Side-chain substitutions in a minibinder against a bacterial response regulator

The target is a bacterial response regulator transcription factor.

Target sequence: MKRILIVTQHADNFSKLAMGLSAEKANDIIWVNSVAAARSAAFSLLDLIIIDENLEGRSGLSIAKDMIRVNALAQLALVSELSPEEFHEAAEGLGVLAKLPPHPDEKDAERLLNALMALS

Starting minibinder sequence: SEFLREILEKLFKYAKRLIIIKLKKAKRREDKEAFKFTKNKLDRLAVLEEYFEEGEFDEEELEKIGRQALKIMMEVIDRHD

The two are predicted to dock like this:
Amino acid sequence: MKRILIVTQHADNFSKLAMGLSAEKANDIIWVNSVAAARSAAFSLLDLIIIDENLEGRSGLSIAKDMIRVNALAQLALVSELSPEEFHEAAEGLGVLAKLPPHPDEKDAERLLNALMALS
Amino acid sequence: SEFLREILEKLFKYAKRLIIIKLKKAKRREDKEAFKFTKNKLDRLAVLEEYFEEGEFDEEELEKIGRQALKIMMEVIDRHD
Repeated sequence: MKRILIVTQHADNFSKLAMGLSAEKANDIIWVNSVAAARSAAFSLLDLIIIDENLEGRSGLSIAKDMIRVNALAQLALVSELSPEEFHEAAEGLGVLAKLPPHPDEKDAERLLNALMALS
Repeated sequence: SEFLREILEKLFKYAKRLIIIKLKKAKRREDKEAFKFTKNKLDRLAVLEEYFEEGEFDEEELEKIGRQALKIMMEVIDRHD
């Protein structure tokens, strides 16, 4: 069982992803819709934090840095419209597990879970 | 505590050197998964160290930072056994 935090004000965009994350395993998904709530949740034991591209006027990359300061052990996946190369450059040094498209689906969930298990 | 901060400075320095050694070893062995794991942990340690260096913390906060740094280092050690 993995504990997964999803940080977004647009939960509808993540419904397919969430279904995929829970399809074959009893994974626990926690939803928050503010940076403050995300920081509070990050004090708990988490395996993965998924951060929307923007929240409350801040980029997901900026929020990711804040989250690492609270929980350096949880893996990170960030939503981004950047190309893979552009994302790699922008996220360099943060230890991000994966980039996600704006409307991530069940294939993205499988890719995330495989990546998470490979690092475990 | 000024003493605890000094200990953490040495912990970060030691942990960083150890993880870099393991990263180079994984690269020489062409162990892609160990390399990705170790690089991920090195990046996380660097972010945590930057936070530690830029901030002012009480003793409890310093202990939490130290526990995270120690856990990162131990995870790398356990991975490379």

All structures and effects on binding described here are computational predictions, not measurements.

The first variant combines L48I and K71E. Binder Leu48, on helix 2, grazes target Arg69 and Ala72, while Lys71, on helix 3, rests against target Leu73. According to the structural model, the pair leaves binding essentially unaffected, and the starting design stands. Ile48 sits against target Ala72, binder Lys64 reaches target Phe43, and Glu71 still meets Leu73, suggesting that this contact needs no positive charge.

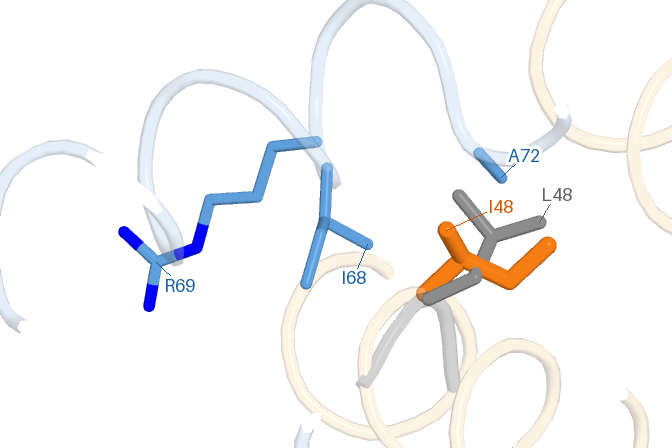
L48I beside target Ile68, Arg69 and Ala72, with the old side chain gray, the new one orange and target residues blue. In every panel, a dashed line is a polar contact in that particular model; some don't hold up in repeat predictions, and the text doesn't count them.

E33K and N40Q both alter helix 2, where Glu33 has no lasting target contact and Asn40 hydrogen-bonds to target Gln75 and the Gly95 backbone. In this variant the predicted interaction is strengthened, making it the best design so far. Gln40 keeps those bonds and also lies against Gly95, while binder Arg79 bonds to the backbone of target Leu119. The longer amide may fit better, although Lys33 could also contribute.

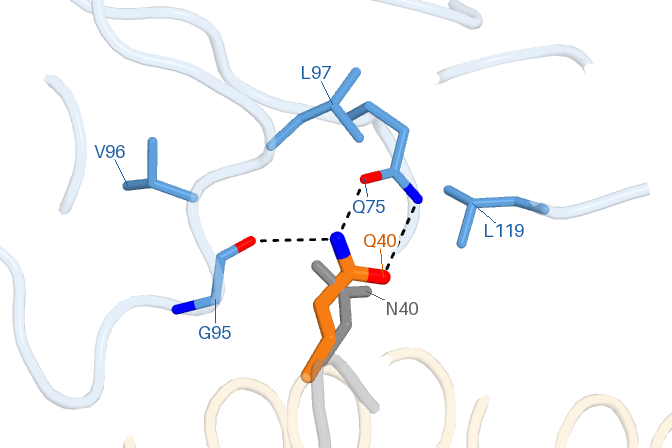
N40Q with target Gln75, Gly95 and Val96.

R44K is paired with I72V. Binder Arg44, on helix 2, lies against target Ile68 and Leu76 and hydrogen-bonds to the target backbone at Ala72, Ala74, Leu94 and Gly95. Binder Ile72, on helix 3, brushes target Ala72 and Leu73. Evaluated computationally, the pair hurts binding and is dropped. Lys44 retains only Ile68 and Ala74, and binder Gln40 shifts its backbone bond from target Gly95 to Val96. Lysine's amine probably cannot replace the branched guanidinium, which donates hydrogen bonds in several directions.

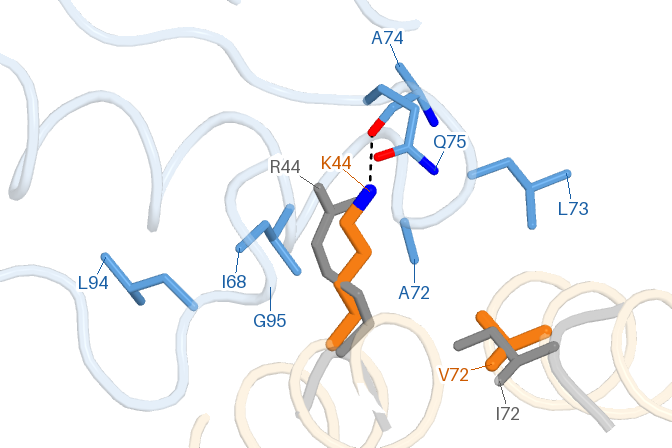
R44K and I72V among target Ile68, Ala72, Leu73, Ala74 and Gly95.

K41S shortens a helix 2 residue that only skims target Leu73 and Gln75. The predicted outcome is a less stable complex, so Lys41 stays. Ser41 makes no persistent contact, and neighboring Gln40 loses its bonds to target Gln75 and Gly95, suggesting that the lysine helps position it.

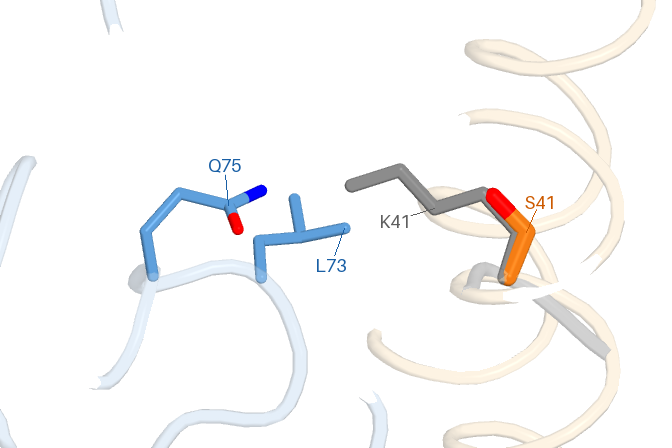
K41S near target Leu73 and Gln75.

L48F places an aromatic ring where binder Leu48 lightly touches target Arg69 and Ala72. According to the model, it greatly decreases binding and is discarded. The binder can no longer be placed reliably on the target. Since isoleucine was tolerated here, the ring is probably too bulky.

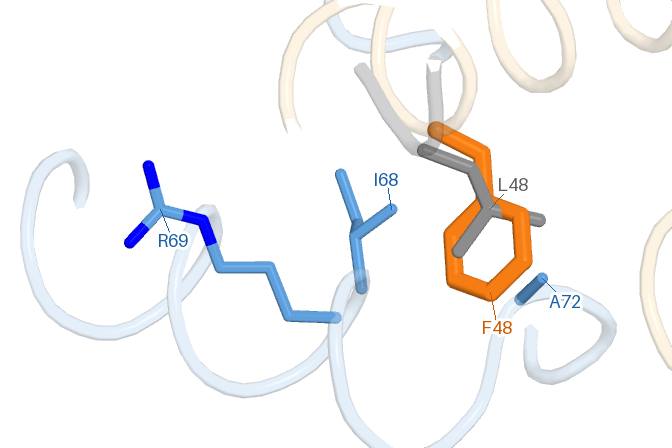
L48F beside target Ile68, Arg69 and Ala72.

R44V and V47D replace the binder's backbone-bonding arginine and the valine one turn along, both of which touch target Ile68. In this variant the predicted interaction is severely weakened, and neither substitution is kept. No credible bound arrangement emerges. The likely causes are that valine's side chain cannot hydrogen-bond and that aspartate brings charge to a nonpolar contact.

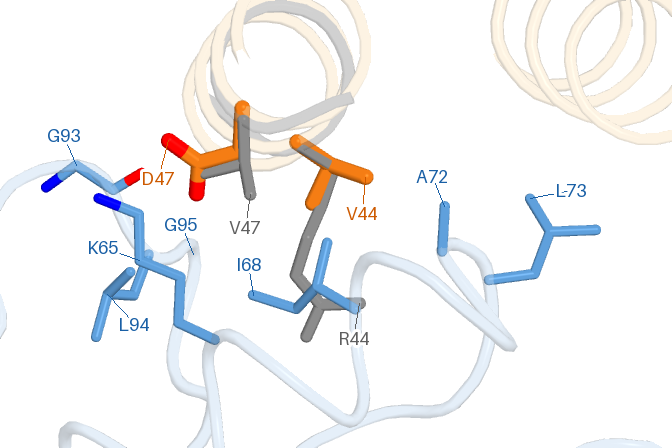
R44V and V47D, overlaid on the earlier design's pose, near target Lys65, Ile68, Leu94 and Gly95.

R44E changes the same arginine, together with Q68E on helix 3. Binder Gln68 touches target Ala72 and bonds to the backbone of Arg69, Val70 and Ala72. On evaluation, the pair badly hurts predicted binding and is rejected. The model finds no dependable pose, plausibly because glutamate cannot donate hydrogen bonds to backbone carbonyls from either position.

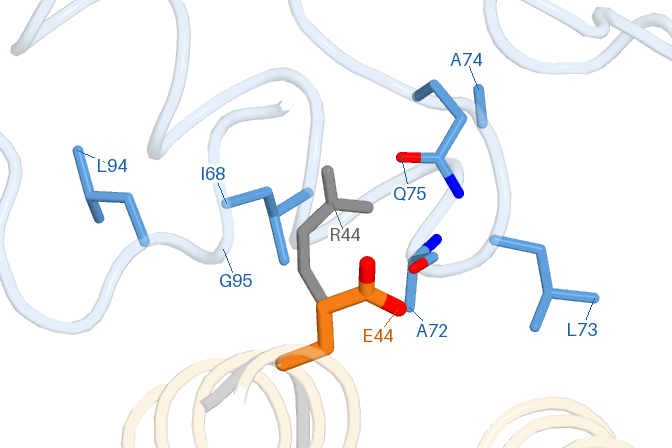
R44E, overlaid on the earlier design's pose, with target Ala72, Ala74, Leu94 and Gly95.

Y51K accompanies Q68E next, changing a helix 2 tyrosine that leans on target Arg69 as well as the backbone-bonding glutamine. The computed outcome is a strongly destabilized complex, and both are set aside. The binder's placement is again uncertain. Suspicion falls on the recurring Q68E, but lysine may also be repelled by Arg69.

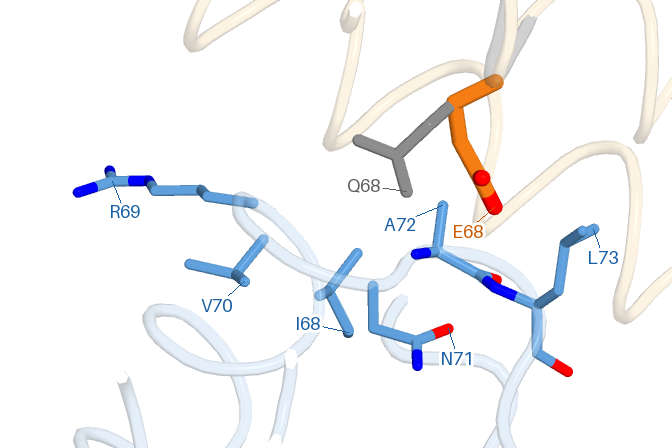
Q68E, overlaid on the earlier design's pose, with target Arg69, Val70 and Ala72.

E49R and E75N replace binder Glu49, which has no regular target partner, and Glu75, which grazes target Leu73 from helix 3. The model indicates that binding is about the same, so neither is adopted. Asn75 and binder Lys41 now meet Leu73, while binder Leu48 and Ile72 settle against target Arg69 and Ala72, respectively. These extra contacts apparently add little.

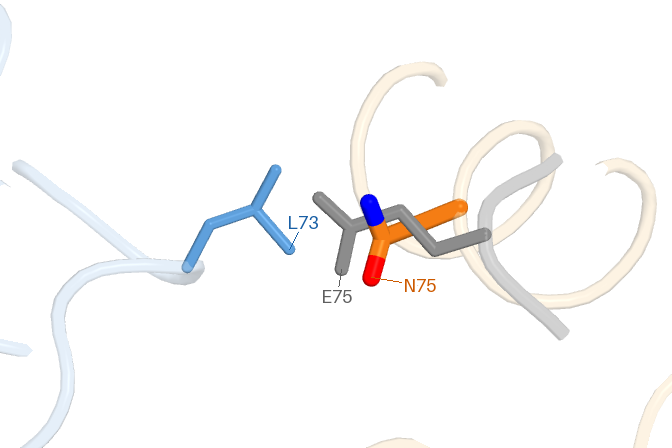
E75N next to target Leu73.

K64H alters a helix 3 lysine in marginal contact with target Phe43. In this variant the modelled interaction is strengthened, and it becomes the best design so far. His64 rests against Phe43 and hydrogen-bonds to the backbone of target Val70. Imidazole likely suits this site because it offers both an aromatic surface and a polar nitrogen.

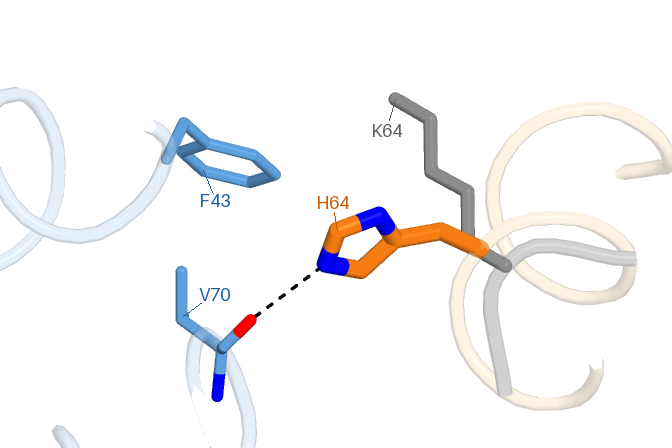
K64H with target Phe43 and Val70.

Q40Y and K71W introduce large rings where binder Gln40 bonds to target Gln75 and Gly95 and binder Lys71 touches target Leu73. Assessed computationally, they hurt binding severely and are dropped. No trustworthy pose remains. Crowding or loss of the amide's bonds could be responsible.

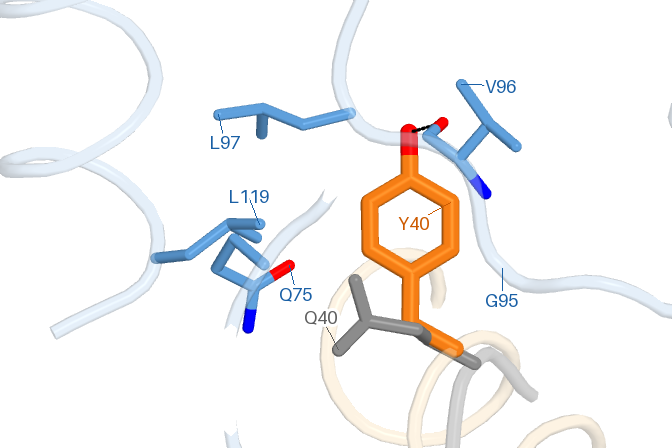
Q40Y near target Gln75, Gly95 and Leu119.

R44N and E75D shorten the binder arginine that bridges the target loops around Ala72 and Gly95, and the glutamate at the edge of target Leu73. The predicted result is a much less stable complex, and the pair is discarded. Asn44 keeps target Ile68, Ala72 and Gly95 but loses Ala74, Leu76 and Leu94. Asp75 remains peripheral, and binder Asp43 picks up target Leu94. Asparagine seems too short to reproduce arginine's network.

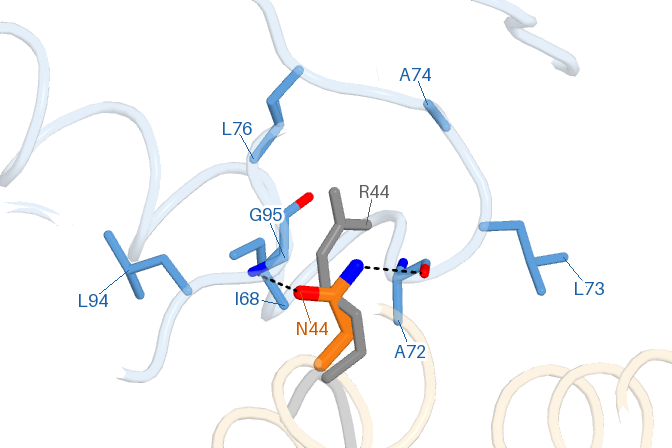
R44N among target Ile68, Ala72, Ala74, Leu76, Leu94 and Gly95.

V47I and Q68S change binder Val47, which contacts target Lys65 and Ile68, and binder Gln68, which touches target Ala72 and bonds to its backbone. According to the model, binding decreases, so neither is retained. Ile47 trades Lys65 for target Leu94, while Ser68 scarcely reaches Ala72. The lost hydrogen bond is a likely cost, though isoleucine's bulk may also matter.

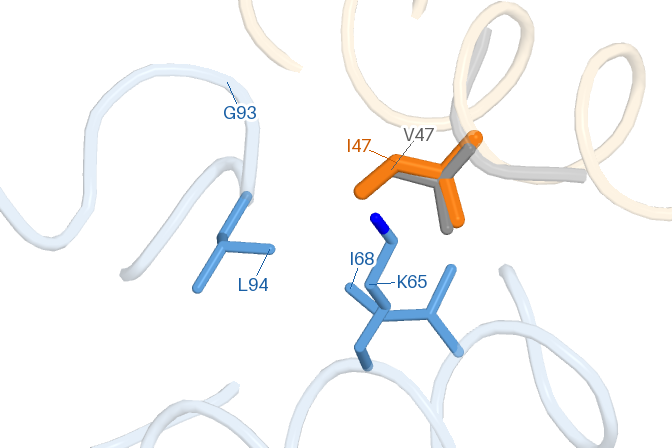
V47I with target Lys65, Ile68 and Leu94.

K71A trims the binder lysine lying against target Leu73. In this variant the predicted interaction is preserved, and the best design so far stays as it is. Ala71 still meets Leu73, so lysine's length and charge appear dispensable.

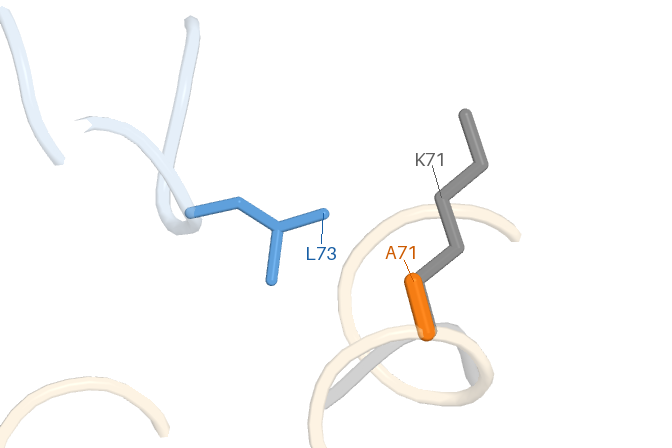
K71A next to target Leu73.

D43N and E75I remove negative charges from binder Asp43, against target Gly93, and binder Glu75, which skims target Leu73. When evaluated, the pair hurts predicted binding and is not kept. Both positions contact the target much as before, but target Lys65 loses its contact with binder Val47 and its salt bridge to binder Glu50. The cost may therefore be indirect.

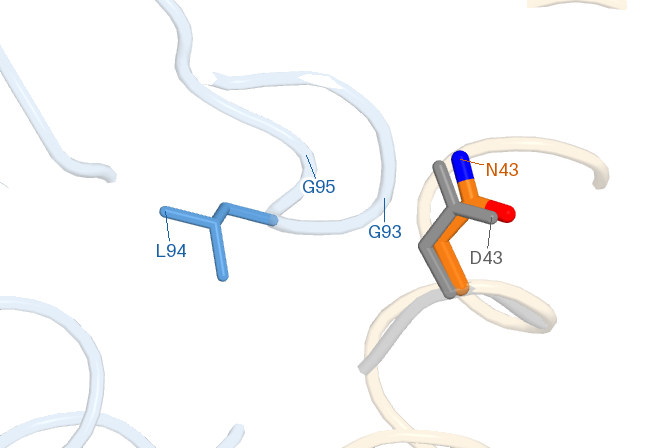
D43N beside target Gly93, Leu94 and Gly95.

Q40E and R44K alter the helix 2 residues that both hydrogen-bond to the backbone of target Gly95. The modelled outcome is a greatly destabilized complex, and the variant is rejected. No reliable pose is found. The loss exceeds that of the earlier R44K variant, suggesting that removing the amide donor at position 40 adds to the damage.

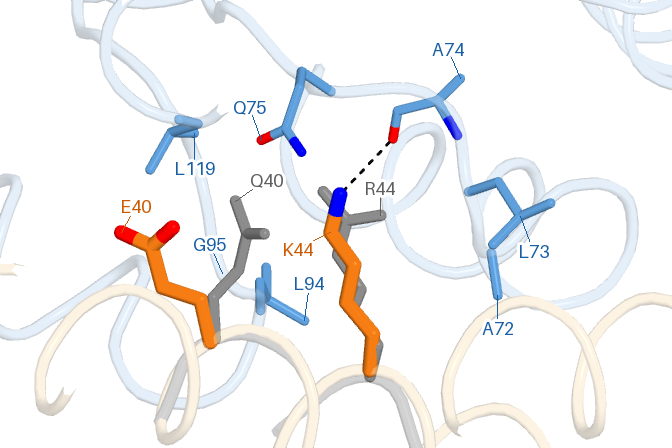
R44K and Q40E with target Ala72, Ala74, Gln75 and Gly95.

F57H and I72V change binder Phe57, a loop residue without sustained target contact, and binder Ile72, which by now rests on target Leu73. According to the structural model, the pair increases binding, and both are kept. His57 stays clear of the target and Val72 still meets Leu73, so local contacts do not explain the gain. Elsewhere, binder Glu54 forms a salt bridge with target Arg69, binder Leu48 and Glu75 meet target Ala72 and Leu73, respectively, and binder Val47 leaves target Lys65. The helices may have settled slightly differently.

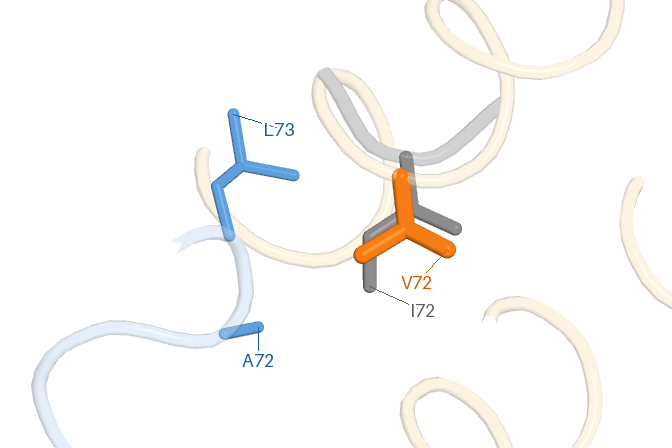
I72V beside target Ala72 and Leu73.

This last variant is the best overall. It carries E33K, N40Q, F57H, K64H and I72V, and is predicted to bind far better than the starting design, through an interface modelled with confidence.

Final sequence: SEFLREILEKLFKYAKRLIIIKLKKAKRREDKKAFKFTKQKLDRLAVLEEYFEEGEHDEEELEHIGRQALKVMMEVIDRHD

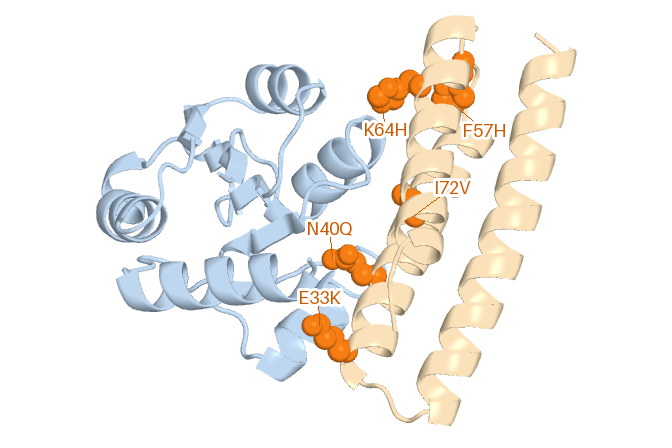
The final complex, with the target pale blue, the binder pale orange and side chains that differ from the start as orange spheres.

The predictions favor a binder that donates hydrogen bonds to the backbone of the target loops around Ala72 and Gly95. Binder Arg44 is central, since every variant replacing it fares worse, although each also carries another substitution. Glutamines at binder positions 40 and 68 extend this network, Lys41 seems to support it, and His64 adds both a backbone bond and an aromatic contact with target Phe43.

Around this center, the favored design sets modest aliphatic side chains, Val47, Leu48 and Val72, against target Ile68, Ala72 and Leu73, respectively. Binder Glu50 and Glu54 pair with target Lys65 and Arg69, and binder Tyr51 also lies on Arg69. Binder Asp43 meets target Gly93, and binder Lys33 now bonds to the backbone of target Ala118. Binder position 71 accepts lysine, glutamate or alanine. The predictions argue against a bulky ring at binder position 48 and serine at 41 and, on evidence from paired substitutions, against replacing Arg44, shortening Gln68, placing a large ring at 40, or introducing acidic side chains at 40, 47 or 68.